# Side-chain replacements in a minibinder against restriction endonuclease subunit S

The target is a bacterial restriction endonuclease subunit S.

Target sequence: MVVPEGWEVVRLGDKAEIYRGGSPRPINLFLTTKSDGINWIKIGDVSPKSKFITSTQERIIPEGALYSRFVYQGDFILSNSMSFGRAYILKIDGCIHDGWLTIQKYNECFDTDFLYYTLHSKNILLQY

Starting binder: MSKKEGALLWALDLSEDPDREEEGAEFIIELAKEAGIEFSEEQKKEFKKAAKRLAKRMREERERRRQ

Structure prediction before any mutation:
């Protein structure tokens, strides 16, 4: 199998930043309904059919971000579970639960949709 | 998670040939098929369009850097 001319195999971690999520503990002390709350992104906030994450059921107080991973609109998140072939694109900012990975700062080398489909192609699964 | 950090993806030192702009997506679609992943026809269309968009952007960025 020969890589097409003008295309190159690279490591994702060399061309983007990959981080794990984190959870403030105990989470109940950080949950808030206030308007200045930060979206708290959990696996339950996604539909299996969705490409995007557009809202969250819960928010955390800003201090909770010190114990979590902040993510921005346009970033990818991937479940840390057996569904590693499923990635989502954020339409919101927020903090991610420790069951997530995020891929950030990828636009220098990737188009968003190109990376989306590449992530669903099993290339990542074959390398882990 | 170390295996995931070692994942290989195409990021591009792209061809200056506009007729080959979809080939990265075509290659990945075939690798996925060999690994048991079937994209729908609509997904293939979107993937190829994204590859073409990426290829064009990288070519244009290379031209800017030469100037």
């Amino acid at each position: 199998m020969v890589v097409p001319e003008g295309w190159e195999v690279v490591r994702l971690g060399d061309k983007a930043e990959i981080y794990r999520g984190g959870s403030p503990r105990p989470i109940n002390l950080f949950l808030t309904t206030k308007s200045d709350g930060i979206n708290w992104i959990k696996i339950g906030d996604v539909s299996p059919k969705s490409k995007f994450i557009t809202s969250t059921q819960e928010r955390i107080i800003p201090e909770g971000a010190l114990y979590s991973r902040f993510v921005y609109q346009g970033d990818f998140i991937l479940s840390n579970s057996m569904s590693f072939g499923r990635a989502y694109i954020l339409k919101i900012d927020g903090c991610i639960h420790d069951g997530w990975l995020t891929i950030q700062k990828y636009n220098e080398c990737f188009d968003t949709d190109f990376l989306y489909y590449t992530l669903h192609s099993k290339n990542i699964l074959l390398q882990y | 998670m170390s295996k995931k950090e070692g994942a290989l993806l195409w990021a591009l030192d792209l061809s200056e040939d506009p007729d080959r702009e979809e080939e990265g997506a075509e290659f990945i679609i075939e690798l996925a098929k060999e690994a048991g992943i079937e994209f729908s026809e609509e997904q293939k269309k979107e993937f190829k369009k994204a590859a073409k968009r990426l290829a064009k952007r990288m070519r244009e960025e290379r031209e800017r850097r030469r100037q």

All structures and outcomes here are computed predictions, and none comes from an experiment.

## Proline in place of Leu9

The binder's Leu9, on its strand, only grazes target Val9, Val10, Thr118 and Asn123. With proline, the design is more likely to bind, by the model, and becomes the parent. Pro9 rests against target Leu125, and its ring may help by restraining the backbone.

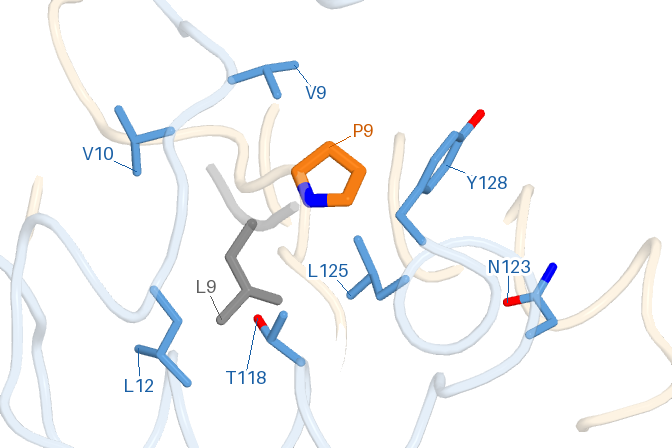
Proline (orange) in place of Leu9 (gray), with target residues including Val9, Thr118 and Leu125 in blue. Throughout, dashed lines are the polar contacts of just the one model drawn; the text follows the consensus of the predictions, so the two can differ.

## Tryptophan in place of Gln43, glutamine in place of Arg53

In the binder's second helix, Gln43 contacts target Tyr117, and Arg53 forms salt bridges with target Asp111 and Asp113. The model finds this design much less likely to bind. It cannot be placed reliably on the target. Lost charge pairing or tryptophan's bulk could be responsible.

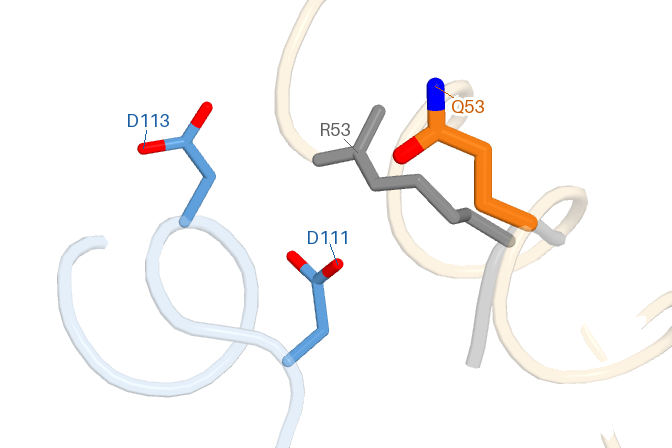
Glutamine in place of Arg53, overlaid on the parent's pose beside target Asp111 and Asp113.

## Leucine in place of both Lys3 and Phe47

Binder loop residue Lys3 has no steady partner, while Phe47, in the second helix, meets target Phe114 and Tyr117. Predicted binding is about as likely as before, so the parent stays. Leu3 reaches target Leu12, Ile18, Leu78 and Ile103, and Leu47 keeps both aromatic partners. The replacements may each be neutral, or may cancel.

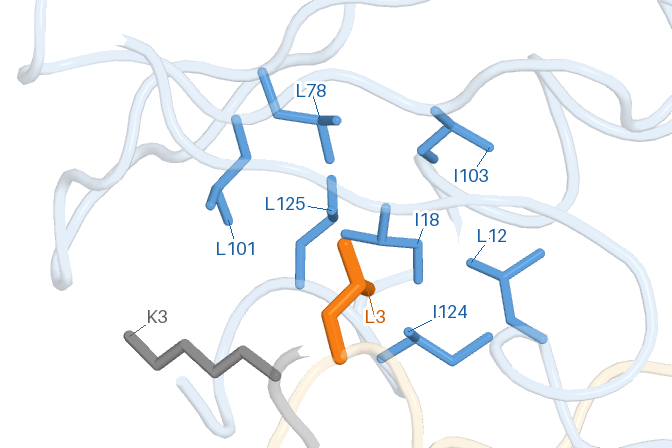
Leucine in place of Lys3 near target Leu12, Ile18 and Ile103, with the parent overlaid on the new pose.

## Arginine in place of Glu5, valine in place of Ile37

In the binder's loops, Glu5 brushes target Ile18 and Ile37 lies against target Lys122. The design is about as likely to bind as the parent, by the model, and is set aside. Arg5 meets target Leu101 and Val37 retains Lys122, so the interface changes little.

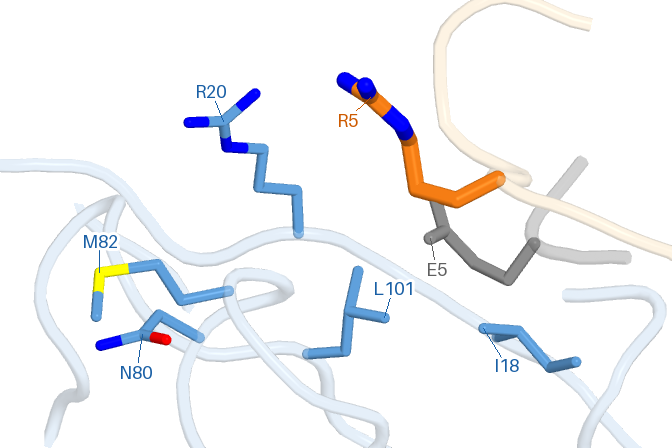
Arginine in place of Glu5, with target Ile18 and Leu101.

## Alanine in place of Gly24

Gly24, in the binder's first helix, sits at the edge of contact with target Pro4, Trp7 and Phe114. Alanine makes binding much less likely in the model. It touches target Trp7, while other binder residues lose contacts with target Met1, Pro4 and Ser121. The helix may approach too closely here to accommodate even a methyl group.

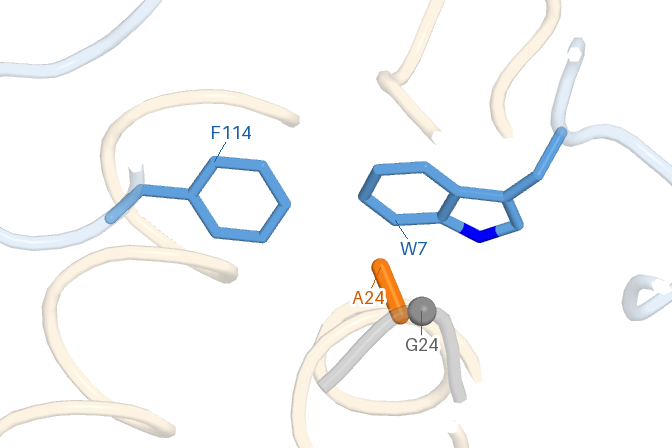
Alanine in place of Gly24, with target Trp7 and Phe114.

## Tyrosine in place of Ala11, leucine in place of Phe47

Ala11, just past the binder's strand, touches target Trp7, and Phe47 meets target Phe114 and Tyr117. This pair is less likely to bind, by the model. Tyr11 contacts target Val10 instead of Trp7, while Leu47 keeps its partners. Tyrosine's bulk is the likelier cause, since Leu47 appeared earlier in a neutral pair, but neither is tested alone.

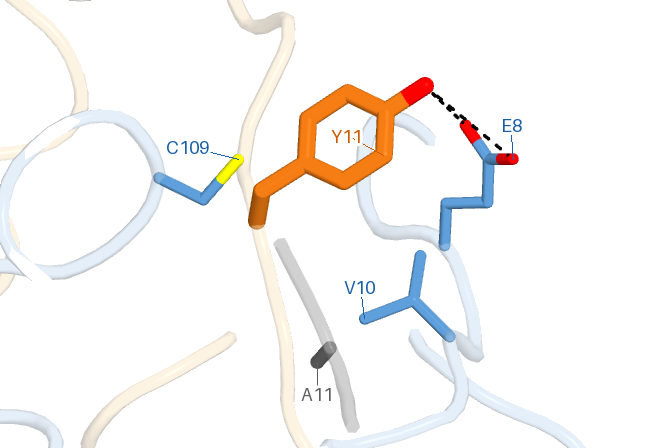
Tyrosine in place of Ala11 near target Glu8, Val10 and Cys109, with the parent overlaid on the new pose.

## Leucine in place of Lys3, proline in place of Ala11

The parent's Lys3 still lacks a partner, and its Ala11 rests on target Trp7. The model rates this design more likely to bind, and it becomes the parent.

The pose shifts. Leu3 settles among target Leu12, Ile18, Leu78, Leu101 and Ile103, Pro11 keeps Trp7, and binder Lys4 gains a backbone hydrogen bond with target Gly13. Hydrophobic burial and a stiffer loop may both contribute.

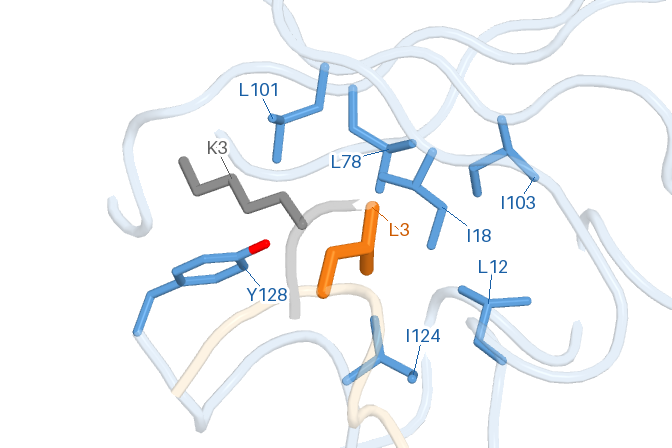
Leucine in place of Lys3 near target Leu12, Ile18, Leu101 and Ile103, with the previous parent overlaid on the new pose.

## Tryptophan in place of Lys4, isoleucine in place of Gly24

Binder Lys4 hydrogen-bonds through its backbone to target Arg11 and Gly13, while Gly24 skims target Pro4 and Trp7. Binding becomes less likely, by the model. Trp4 has no stable contact, and neighbouring Leu3 loses target Leu12 and Ile103. Ile24 meets target Trp7 and Phe114. A loosened loop and a crowded helix are both plausible causes.

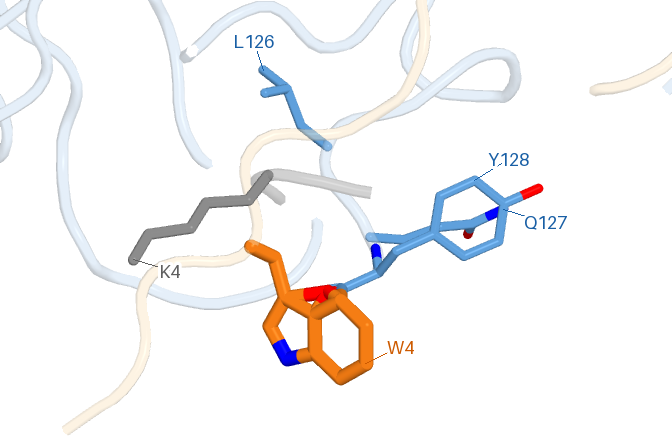
Tryptophan in place of Lys4 with target Leu126, Gln127 and Tyr128, the parent overlaid on the new pose.

## Isoleucine in place of Leu54

Leu54, in the binder's second helix, lies against target Phe110 and Phe114. With its isomer, the design is much less likely to bind, by the model. No dependable pose emerges, so contacts cannot explain the drop. Isoleucine branches next to the backbone, which may suit this helical site poorly.

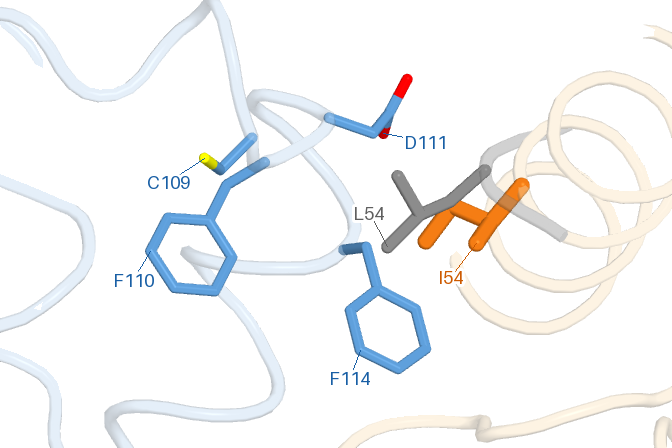
Isoleucine in place of Leu54, with target Phe110 and Phe114.

## Isoleucine in place of Leu8, phenylalanine in place of Trp10

These binder strand residues pair backbone to backbone with target Val10 and Glu8, respectively. Leu8 also touches target Leu12, Phe110, Thr118 and Ile124. Trp10 contacts target Glu8, Val10 and Phe110 and hydrogen-bonds to the backbone of Cys109. By the model, the design is more likely to bind, and both replacements enter the parent.

The strand pairing survives. Ile8 trades target Leu12 for Val10, and Phe10 sits against target Val10, Cys109 and Phe110. A better hydrophobic fit may outweigh the lost tryptophan hydrogen bond, though the credit cannot be divided.

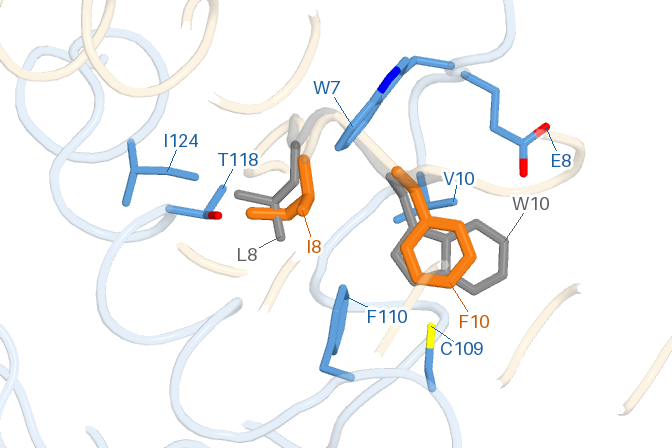
Isoleucine in place of Leu8 and phenylalanine in place of Trp10, with target Glu8, Val10, Cys109 and Phe110.

## Leucine in place of Pro9

Binder Pro9 now touches target Met1 and Val3. Restoring leucine leaves the design less likely to bind in the model. Leu9 meets target Val3 and Trp7, while the binder's first helix loses contacts with target Phe114, Ser121 and Lys122. Proline is favored in two backgrounds with different partners, suggesting that its backbone shape matters.

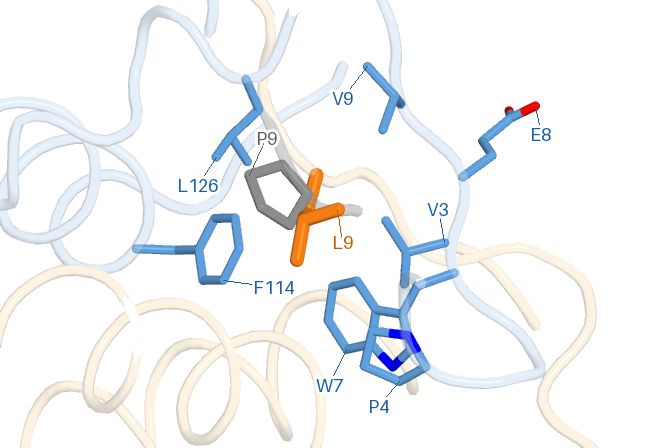
Leucine in place of Pro9, with target Val3 and Trp7.

## Glutamate in place of Asp13, methionine in place of Ile28

Binder loop residue Asp13 scarcely reaches target Gly6, while Ile28, in the first helix, contacts target Phe114 and Thr118. The model judges binding less likely. Glu13 finds no lasting partner, Met28 moves to target Ser121, and binder Pro9 loses target Met1 and Val3. Flexible methionine may fill the site less well, although glutamate could contribute.

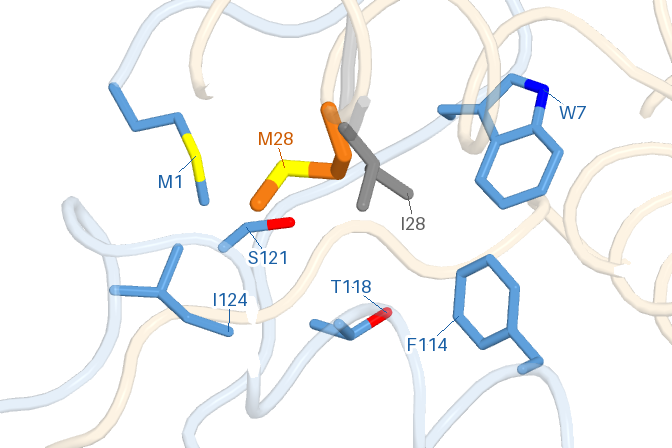
Methionine in place of Ile28, with target Phe114, Thr118 and Ser121.

## Leucine in place of Ala7, tryptophan in place of Phe47

Ala7, on the binder's strand, has only glancing contacts, including target Val9 and Ile124. Phe47 meets target Phe114 and Tyr117. Enlarging both gives a design less likely to bind, by the model. Leu7 reaches target Val9 and Gln127, and Trp47 keeps its partners and adds a hydrogen bond to target Thr118. These gains do not explain the decline.

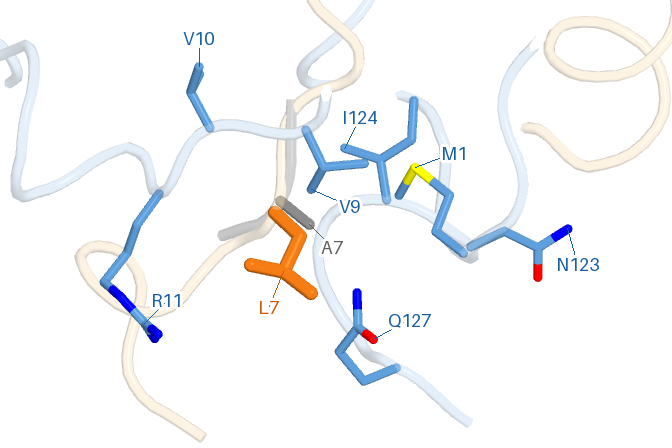
Leucine in place of Ala7, with target Val9, Ile124 and Gln127.

## Arginine in place of Phe27, phenylalanine in place of Leu54

Phe27, in the binder's first helix, covers target Met1, Val3 and Pro4, and Leu54 touches target Phe114. Modelled binding is much less likely. Arg27 retains only Pro4, while Phe54 spreads across target Trp7, Cys109, Phe110, Asp111 and Phe114. Charge on a nonpolar patch, crowding by the new ring, or both may be at fault.

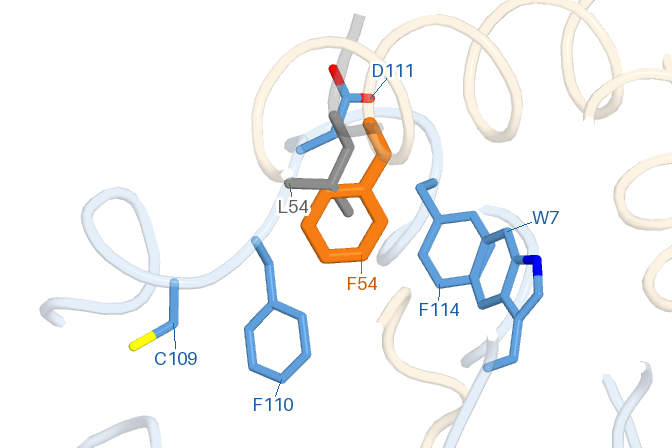
Phenylalanine in place of Leu54, with target Trp7, Phe110 and Phe114.

## Methionine in place of Ile28, leucine in place of Phe39

Binder Ile28 contacts target Phe114 and Thr118, and Phe39, between the helices, leans on target Tyr117 and His120. The design is less likely to bind, by the model. Met28 keeps only Thr118, and Leu39 has no consistent contact. Both designs with Met28 lose this position's contact with target Phe114, a possible shared cause that neither isolates.

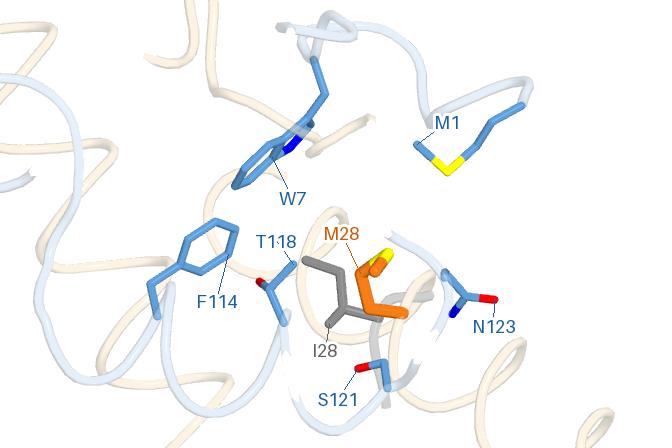
Methionine in place of Ile28, with target Trp7, Phe114 and Thr118.

## Serine in place of Leu14, leucine in place of Phe47

Binder loop residue Leu14 touches target Gly6 and Trp7, and Phe47 meets target Phe114 and Tyr117. The predicted likelihood of binding hardly moves, and the parent stays. Ser14 disengages and Leu47 keeps only Tyr117. Binder Leu12 picks up target Gly6 and Trp7, perhaps compensating.

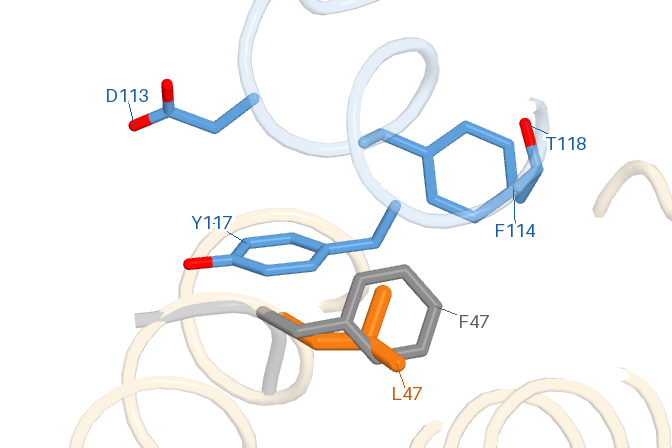
Leucine in place of Phe47, with target Phe114 and Tyr117.

## Serine in place of Met1, glutamine in place of Arg57

The binder's Met1 touches target Gln127, and Arg57, in its second helix, hydrogen-bonds to the backbone of target Asn107 and Cys109. The model finds binding about equally likely, and neither replacement is kept. Ser1 only brushes target Gln127 and Tyr128, and Gln57 grazes target Glu108. The original contacts appear dispensable.

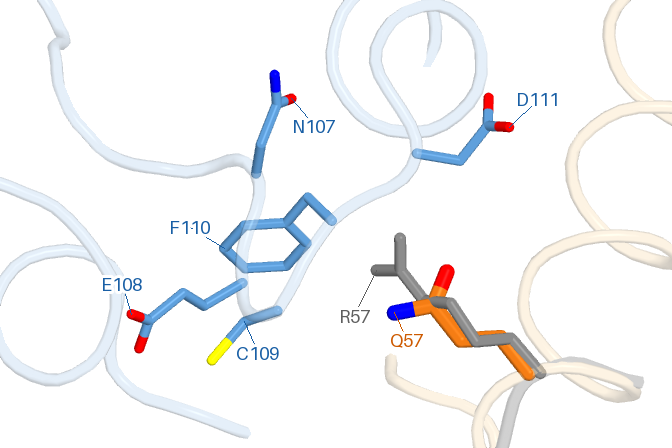
Glutamine in place of Arg57, with target Asn107, Glu108 and Cys109.

## Methionine in place of Leu14

Binder Leu14 lies against target Gly6 and Trp7. With methionine, the design is about as likely to bind, by the model, so leucine stays. Met14 holds the same partners, as seems reasonable for a similarly sized hydrophobic side chain.

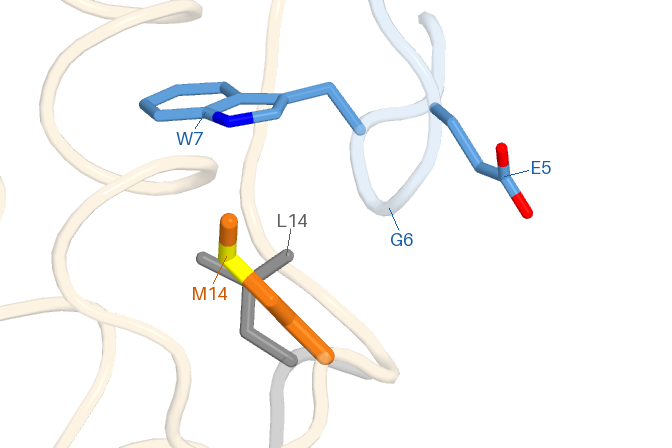
Methionine in place of Leu14, with target Glu5, Gly6 and Trp7.

## Histidine in place of Phe39

Binder Phe39 contacts target Tyr117 and His120. The computed chance of binding is essentially unchanged, and the parent stands. His39 keeps Tyr117 but loses His120, suggesting that a flat ring against the tyrosine may suffice.

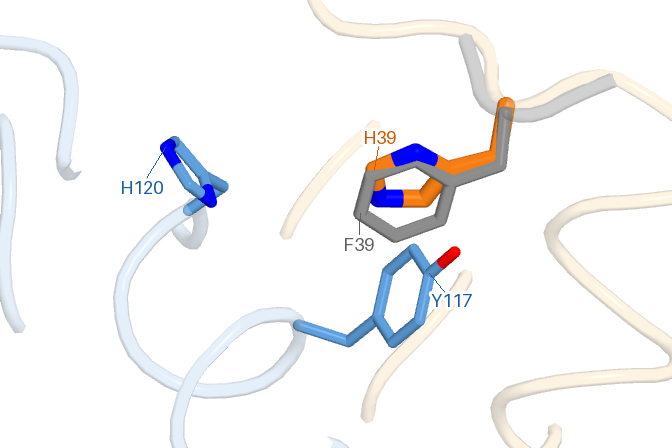
Histidine in place of Phe39, with target Tyr117 and His120.

## The final design and what the target favors

The best design carries leucine in place of Lys3, isoleucine in place of Leu8, proline in place of Leu9, phenylalanine in place of Trp10 and proline in place of Ala11. By the model, it is much more likely to bind than the starting binder, and its interface is confidently predicted.

Final binder: MSLKEGAIPFPLDLSEDPDREEEGAEFIIELAKEAGIEFSEEQKKEFKKAAKRLAKRMREERERRRQ

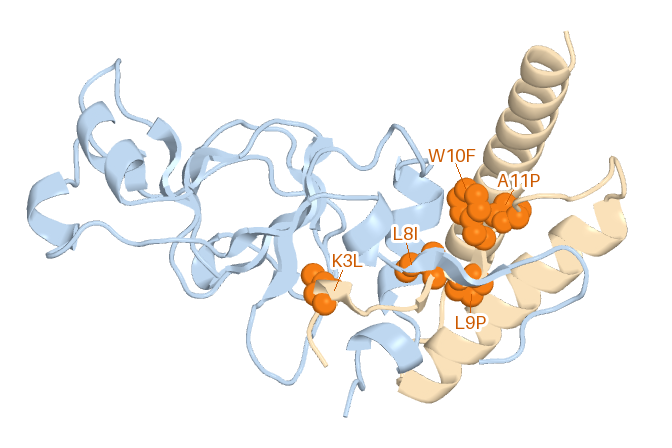
The final complex, with the target pale blue, the binder pale orange and the replaced side chains as orange spheres.

The predictions favor a binder strand paired with target Glu8 and Val10, with hydrophobic Ile8 and Phe10 against target Val10 and Phe110. Proline at binder position 9 has the clearest individual support. Binder Leu3, in the patch around target Ile18, and Pro11, against target Trp7, are favored together.

In the binder's helices, the favored design keeps nonpolar Phe27 on the target's N-terminus and Ile28, Phe47 and Leu54 around target Phe114. Positively charged Arg53 pairs with target Asp111 and Asp113, and a ring at binder loop position 39 meets target Tyr117. Much of this evidence comes from paired replacements. Binder positions 1, 5, 14, 37 and 57 appear to tolerate the changes tried.

The predictions argue most directly against adding a side chain at binder Gly24 or putting isoleucine in place of Leu54. They also give no support to adding bulk merely to gain contacts, since the designs with larger rings at binder positions 11, 47 and 54 are all predicted less likely to bind.